# Mutating an antibody Fv against a Micromonosporaceae membrane protein

The starting design is an antibody Fv modelled against a largely helical site on a putative membrane protein from Micromonosporaceae. All structures and outcomes here are computed, not measured.

Target sequence, possibly a single domain: MTFASSVELLVRQISHWTPARWRGHADAVRALVQVLADAGADAEGLPRRGVPTLPDTALADQVRVLAADLMAAHPPPDVLERVEADVTALRHALRDS

Starting design: VH: EVQLVESGGGLVQPGGSLRLSCAASGFDFDLAFIHWVRQAPGKGLEWVGLIFPLLGTAIYDPKFQDRATISADNSKNTAYLQMNSLRAEDTAVYYCARQKKGALDYWGQGTLVTVSS VL: DIQMTQSPSSLSASVGDRVTITCRASRDIGDYLNWYQQKPGKAPKVLIYYADDLYEGVPSRFSGSGSGTDYTLTISSLQPEDFATYYCLQYTNFKLTFGQGTKVEIK

Backbone model:
Amino acid sequence: MTFASSVELLVRQISHWTPARWRGHADAVRALVQVLADAGADAEGLPRRGVPTLPDTALADQVRVLAADLMAAHPPPDVLERVEADVTALRHALRDS
Amino acid sequence: EVQLVESGGGLVQPGGSLRLSCAASGFDFDLAFIHWVRQAPGKGLEWVGLIFPLLGTAIYDPKFQDRATISADNSKNTAYLQMNSLRAEDTAVYYCARQKKGALDYWGQGTLVTVSS
Amino acid sequence: DIQMTQSPSSLSASVGDRVTITCRASRDIGDYLNWYQQKPGKAPKVLIYYADDLYEGVPSRFSGSGSGTDYTLTISSLQPEDFATYYCLQYTNFKLTFGQGTKVEIK
């Protein structure tokens, strides 16, 4: 499964969550947002920075934008493979919870 | 029942290192955030950092960033705090705590680290 | 970086008194604020999360209020077991900041 496909599955999964579902899991999604941002900064040779906190309802779009930025930065293949594994692990853990 | 148990405290010389363990049980370790919080004798609570074990993401208070490492072994449901270049000011009880739904709702009993020549 | 300022630093009160403790953030923290109780020699215990939600098993005499930068913990009728130090905690962006604590002493 490609990185782009894995991200789209996650985005679809979380885009329709209720406020209660977000309260239980928003921090886990925010952790992935930070992973994506760090990988993007590394690929562009930029310093890592904390990602600004957005409302829960914006997190799905934030994931999509950061994933697109990461792909556009042409990261090393092993970096993209690791981040794809993180997306898949989170997607499965959120489904099982 | 949720449990967190810190270990690895004790007497350390200045310039030395601490290596603490936080053994967790009774919850899904991978999906929880594990925090390290310390408290110097007679002082307030001070956040050191956190780990999200599922993704391996660690975040630190800037004052510890250059000498602390927080990690996890998910097969053992255990988080670790490594801190180097210790000084007397690092003498404290070190707690680990679980975050769920924004709250540090379960804490260990703490482990005392004493930095003394 | 968010600074949290608690007041008062300490107080003495009688059993049955209404006690308020305030916490001010250096910027809007969007209700991402918890209150903790700590007794000597023990780990902290969560009382209130998300500014005003009472944690499971916490007595109803404890309540939280406030918004934006100003938050209050209220104990409606102080009991002898409420002798402790109280801390606020903000958590708006994973980087947690505790207030300096408020020691409550029973007369």

Numbering is sequential along each chain. Heavy-chain Phe33, Phe52, Leu54 and Leu55 cover the target helices around Ala31 and Leu90. In CDR-H3, Gln99 hydrogen-bonds to target Asp27 and Lys101 rests on target Gly24. Light-chain Phe94 lies against target Asp27, Arg30 and Ala31, while its neighbours Thr92 and Asn93 hydrogen-bond to Thr53 in a target loop.

Each design is compared with its parent, the best design so far.

## Heavy-chain F33G and Q99D, light-chain Y32F

Heavy-chain Phe33 covers target Asp27, Ala28 and Ala31, and heavy-chain Gln99 bonds to that aspartate. Light-chain Tyr32 grazes target Arg30 and Asp56. Mutating all three is predicted to be strongly deleterious. No reliable pose emerges, but glycine removes a packing ring, and the new aspartate may repel target Asp27.

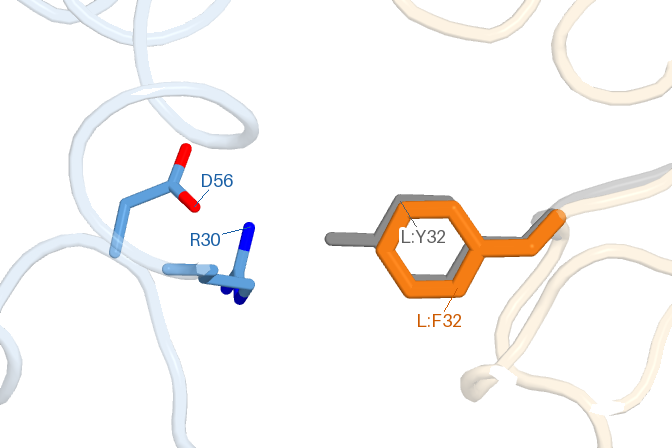
Light-chain Y32F overlaid on the parent's pose, with the old side chain gray, the new one orange, and target Arg30 and Asp56 blue. Only one of the repeated predictions is pictured each time, with dashes for its possible hydrogen bonds; the text counts only contacts that most of the models share.

## Heavy-chain L54V and L55I

Heavy-chain Leu54 meets target Ala89, Leu90 and Ala93; its neighbour Leu55 meets target Ala31, Leu32, Val35 and Asp86. The design underperforms badly in silico and cannot be placed with confidence. Both replacements stay hydrophobic but branch nearer the backbone, which may spoil the fit.

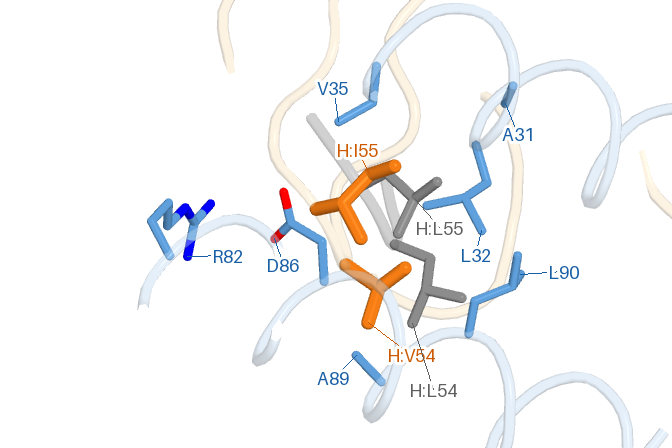
Heavy-chain L54V and L55I with target Leu32, Val35, Asp86 and Leu90.

## Light-chain Y32I and N93L

Light-chain Tyr32 brushes target Arg30 and Asp56, while light-chain Asn93 hydrogen-bonds to target Thr53. These mutations are predicted to diminish binding. The pose is uncertain, though leucine's inability to form a side-chain hydrogen bond could contribute.

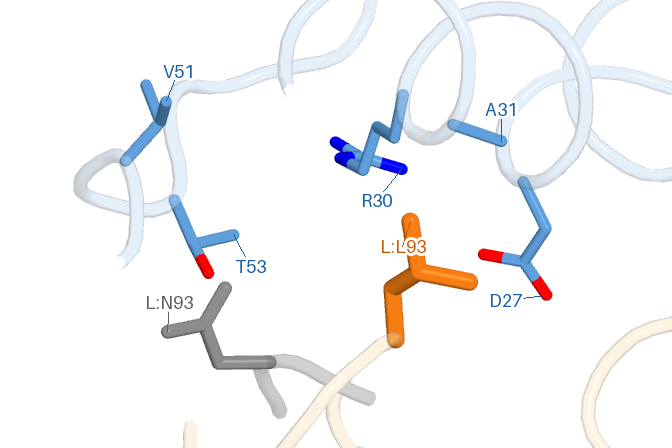
Light-chain N93L overlaid on the parent's pose, with target Arg30, Val51 and Thr53.

## Light-chain T92V and K95P

Light-chain Thr92 shares a backbone hydrogen bond with target Thr53, and light-chain Lys95 has no lasting target contact. A sharp loss of binding is predicted, with no dependable pose. Proline restricts the backbone and might distort CDR-L3, but its effect cannot be separated from valine's.

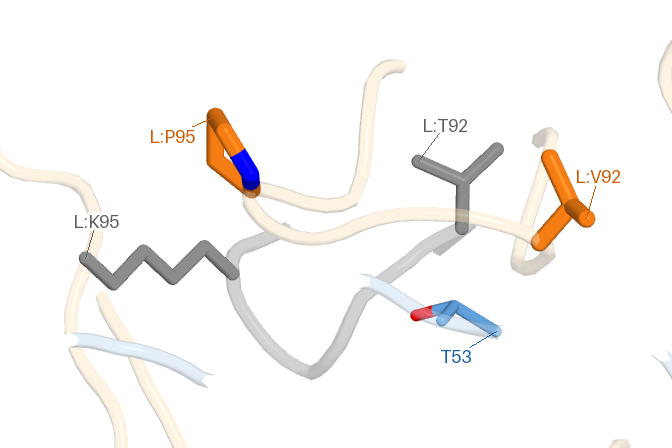
Light-chain T92V and K95P with target Thr53.

## Heavy-chain K100L, light-chain Y32F

Heavy-chain Lys100 has no steady partner on the target, and light-chain Tyr32 only skims target Arg30 and Asp56. This design outperforms the start in silico and becomes the parent.

Lacking the hydroxyl, light-chain Phe32 settles against target Arg30 and Thr53, and light-chain Asn93 gains a backbone hydrogen bond to that threonine. Closer ring packing may explain the gain. Heavy-chain Leu100 makes no steady contact, so any contribution from it is unexplained.

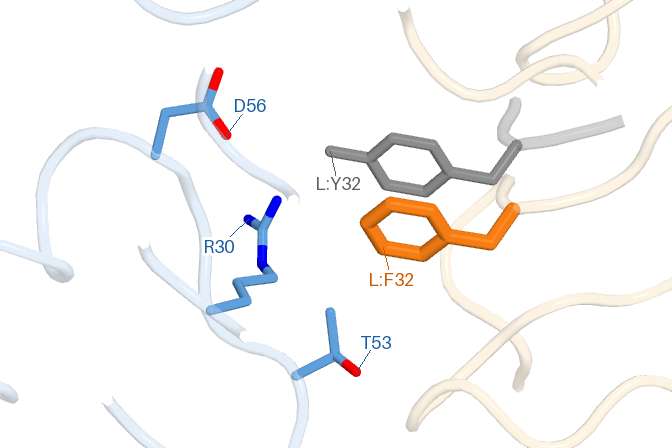
Light-chain Y32F with target Arg30, Thr53 and Asp56.

## Heavy-chain L55I, light-chain Y50F and N93Y

In this parent, heavy-chain Leu55 rests on target Asp86, light-chain Tyr50 grazes target Arg23, and light-chain Asn93 bonds to target Thr53. The combination is predicted to be highly deleterious and yields no trustworthy pose. L55I now features in two large losses, which casts suspicion on it without isolating it.

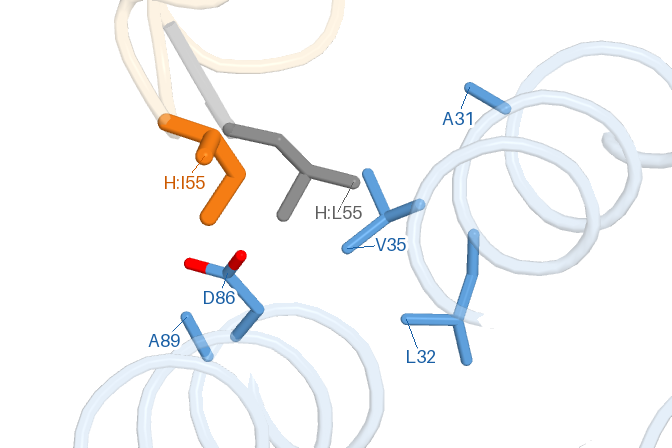
Heavy-chain L55I overlaid on the parent's pose, with target Leu32, Val35 and Asp86.

## Heavy-chain T57L, light-chain T92Y

Both threonines make only glancing contact, heavy-chain Thr57 with target Val35 and light-chain Thr92 with target Thr53. Replacing them is predicted to boost binding greatly, and both mutations are carried forward.

Heavy-chain Leu57 spreads over target Ala31, Gln34 and Val35, and heavy-chain Leu55 also reaches that valine. Light-chain Tyr92 lies against target Thr53 and shares a backbone hydrogen bond with it. The larger side chains probably bury enough surface to outweigh the lost contacts of heavy-chain Leu54 with target Ala93 and light-chain Asn93 with target Thr53.

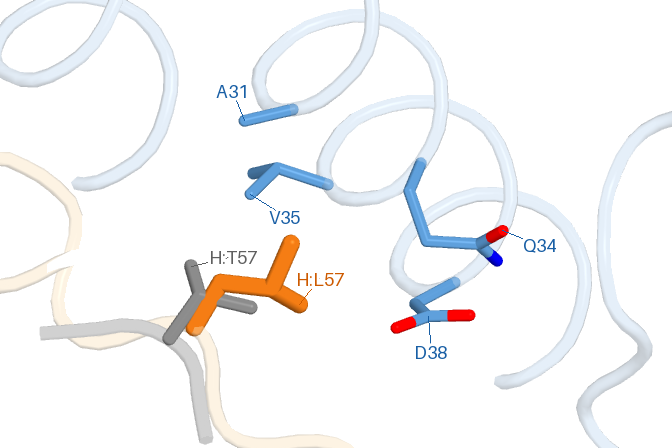
Heavy-chain T57L with target Ala31, Gln34, Val35 and Asp38.

## Heavy-chain L57H and I59S

Heavy-chain Leu57 covers target Ala31, Gln34 and Val35, and heavy-chain Ile59 just reaches the glutamine. In silico, the design underperforms its parent.

Heavy-chain His57 keeps only target Gln34, while heavy-chain Ser59 has no steady contact and Leu55 loses target Val35. Light-chain Phe32 gains packing against target Arg30, but the polar replacements appear to leave the hydrophobic patch less well covered.

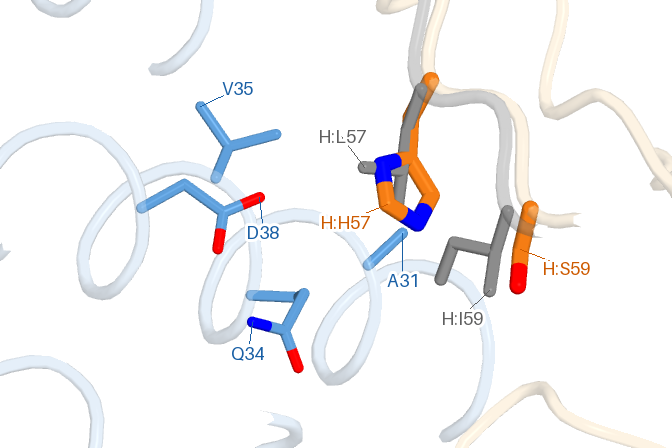
Heavy-chain L57H and I59S with target Ala31, Gln34 and Val35.

## Heavy-chain G102D, light-chain D53E

Heavy-chain Gly102 lightly contacts target Asp27, and light-chain Asp53 forms a salt bridge with target Arg23. The pair of mutations is predicted to be deleterious.

Heavy-chain Asp102 gains a salt bridge to target Arg30 but sits close to target Asp27, which loses its bond to heavy-chain Gln99. Light-chain Glu53 lets go of target Arg23. Repulsion and lost bonds probably cost more than the new bridge provides.

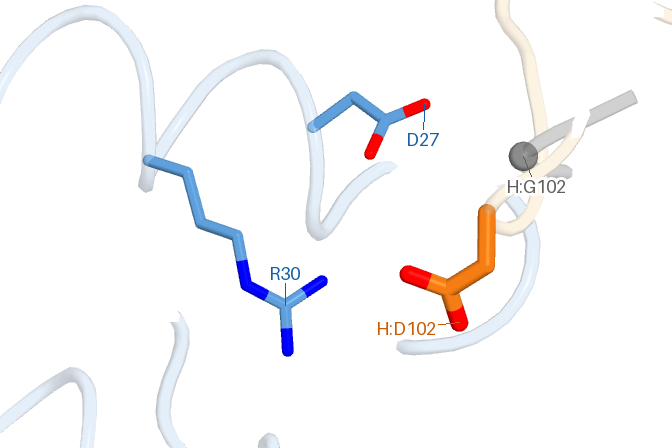
Heavy-chain G102D with target Asp27 and Arg30.

## Heavy-chain F33Y and L57V

Heavy-chain Phe33 sits on target Asp27, Ala28 and Ala31, and heavy-chain Leu57 on target Ala31, Gln34 and Val35. Predicted binding diminishes steeply, and no convincing pose remains. The added hydroxyl may crowd the helix, or valine may be too short to span the patch.

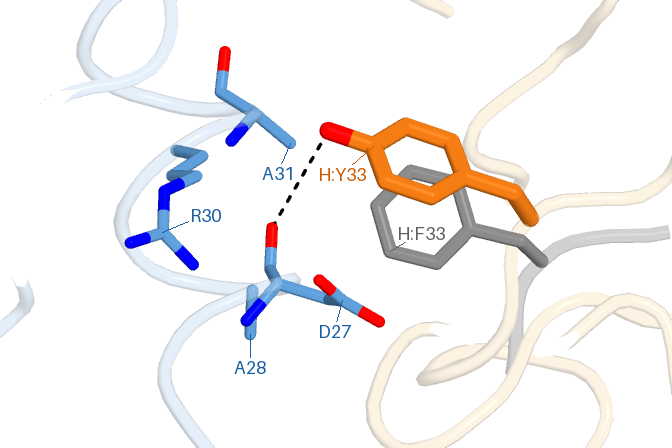
Heavy-chain F33Y with target Asp27, Ala28, Arg30 and Ala31.

## Heavy-chain Q99S, K101N and G102S

In the parent's CDR-H3, Gln99 hydrogen-bonds to target Asp27, Lys101 leans on target Arg23, and Gly102 brushes target Asp27. Together the mutations are predicted to be beneficial, making this the new parent.

Heavy-chain Ser99 preserves the aspartate bond. Heavy-chain Asn101 and Ser102 each form a backbone hydrogen bond with target Asp27 and also bond to target Arg30. The asparagine further bonds to target Asp56 and packs against target Arg23 and Ala26. Heavy-chain Leu100 now meets target Gly24 and pairs backbones with target Ala26, and heavy-chain Leu31 reaches target Leu94, although CDR-H2 loses some packing. Compact, neutral polar residues likely suit a surface where opposite charges sit side by side.

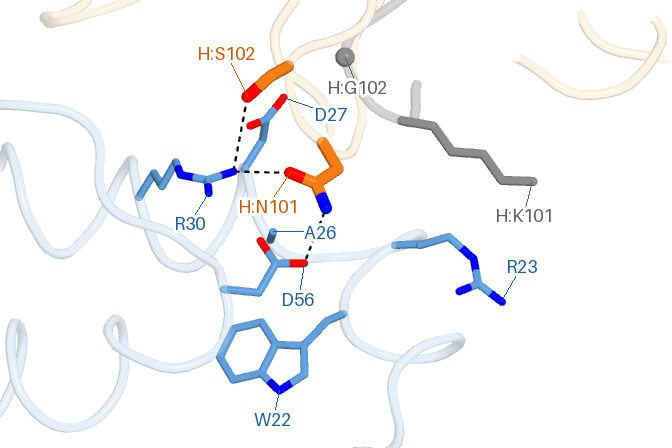
Heavy-chain K101N and G102S with target Arg23, Ala26, Asp27, Arg30 and Asp56.

## Heavy-chain S99R and S102R

Both serines hydrogen-bond to target Asp27, and heavy-chain Ser102 also bonds to target Arg30. The arginine design underperforms in silico.

Heavy-chain Arg99 forms a salt bridge with target Asp27, but heavy-chain Arg102, lying against target Arg23, brings positive charge near target Arg30. Heavy-chain Leu100 and Leu31 lose their recent gains while CDR-H2 recovers packing. Repulsion may be shifting CDR-H3.

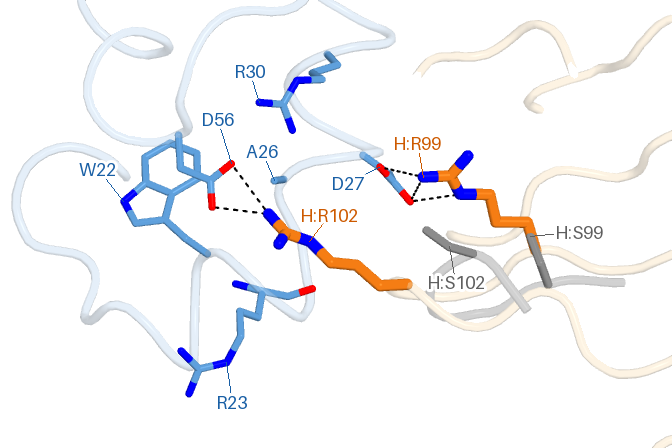
Heavy-chain S99R and S102R, with the parent overlaid on the new pose beside target Arg23, Asp27 and Arg30.

## Heavy-chain L55Y, light-chain Y50F

Heavy-chain Leu55 nestles among target Leu32, Val35 and Asp86, and light-chain Tyr50 skims target Pro55. This pairing is predicted to be strongly deleterious. No reliable pose shows why, but tyrosine may be too bulky for the space between the helices.

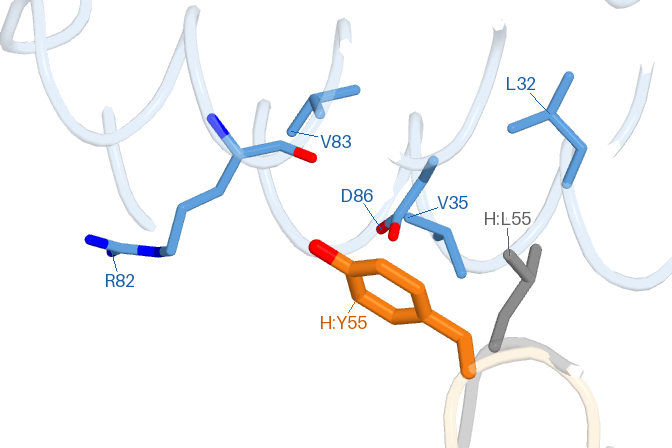
Heavy-chain L55Y overlaid on the parent's pose, with target Leu32, Val35 and Asp86.

## Heavy-chain L55K and S102H

Heavy-chain Leu55 contacts target Leu32, Val35 and Asp86, while heavy-chain Ser102 bonds to target Asp27 and Arg30. The design underperforms by a wide margin in silico, and its placement is uncertain. Despite the nearby aspartate, lysine may bury a charge among hydrophobic residues, and histidine may crowd the CDR-H3 hydrogen bonds.

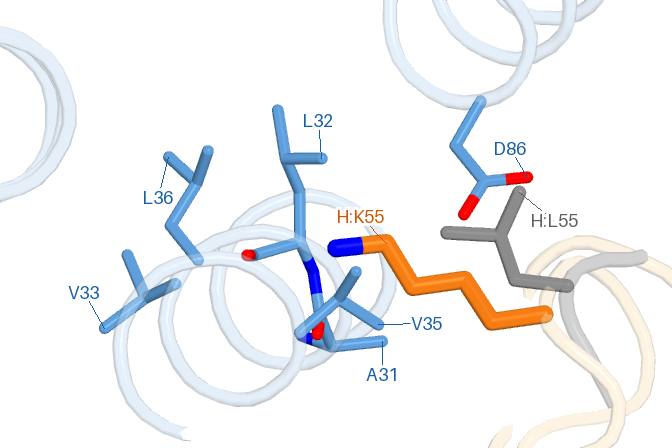
Heavy-chain L55K overlaid on the parent's pose, with target Ala31, Leu32, Val35 and Asp86.

## Heavy-chain I59P and S99D, light-chain F94L

Heavy-chain Ile59 grazes target Gln34, heavy-chain Ser99 bonds to target Asp27, and light-chain Phe94 rests on target Arg30 and Gln34. The mutations are predicted to diminish binding severely, leaving no credible pose. Backbone strain from proline, repulsion between aspartates and lost aromatic packing are all possible causes.

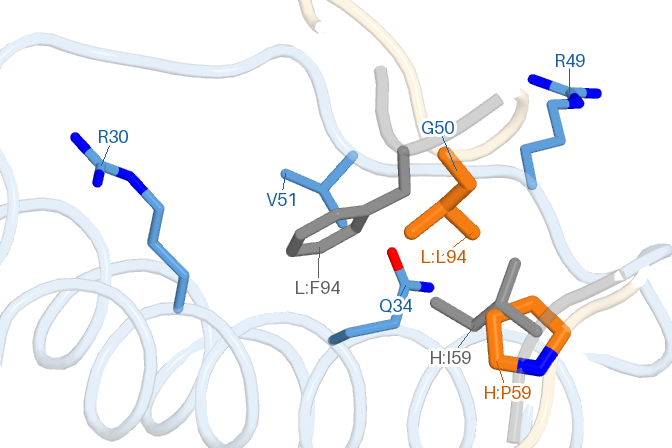
Light-chain F94L and heavy-chain I59P overlaid on the parent's pose, with target Arg30, Gln34 and Val51.

## The final design

The best design carries heavy-chain T57L, Q99S, K100L, K101N and G102S with light-chain Y32F and T92Y. It far outperforms the start in silico, and its interface is predicted with confidence.

Final sequence: VH: EVQLVESGGGLVQPGGSLRLSCAASGFDFDLAFIHWVRQAPGKGLEWVGLIFPLLGLAIYDPKFQDRATISADNSKNTAYLQMNSLRAEDTAVYYCARSLNSALDYWGQGTLVTVSS VL: DIQMTQSPSSLSASVGDRVTITCRASRDIGDFLNWYQQKPGKAPKVLIYYADDLYEGVPSRFSGSGSGTDYTLTISSLQPEDFATYYCLQYYNFKLTFGQGTKVEIK

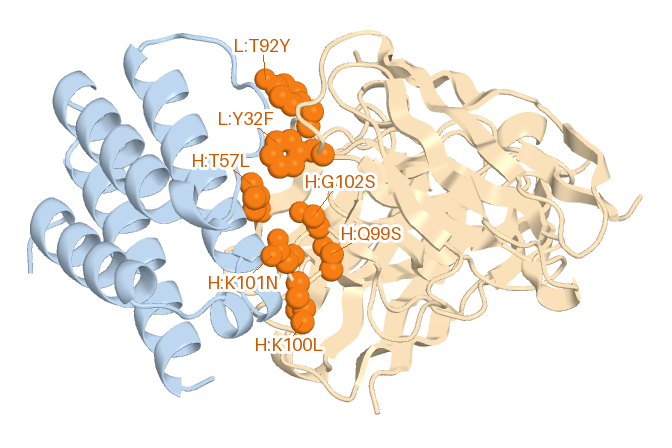
The final complex, with the target pale blue, the binder pale orange and side chains that differ from the start as orange spheres.

## What this target wants from a binder

Because mutations come in groups, preferences at single positions are inferences.

Across the target helices, the predictions favor closely fitted hydrophobic side chains. Heavy-chain Phe33 and Phe52 cover target Ala31, heavy-chain Leu55 and Leu57 meet at target Val35, and heavy-chain Leu54 and Leu31 reach target Leu90 and Leu94, respectively.

Around target Asp27 and Arg30, they favor small, uncharged hydrogen-bonding residues at heavy-chain 99, 101 and 102, supported by the backbone of heavy-chain Leu100. On the light chain they favor aromatics: Phe32, Tyr91 and Tyr92 against the target loop around Thr53, and Phe94 against target Arg30 and Gln34.

The predictions argue against either charge at heavy-chain 99 or 102, even where a salt bridge forms, and against shorter or polar residues at heavy-chain 57. Every design that replaces heavy-chain Phe33 or Leu55, however conservatively, or introduces a proline is predicted to bind far more weakly than its parent.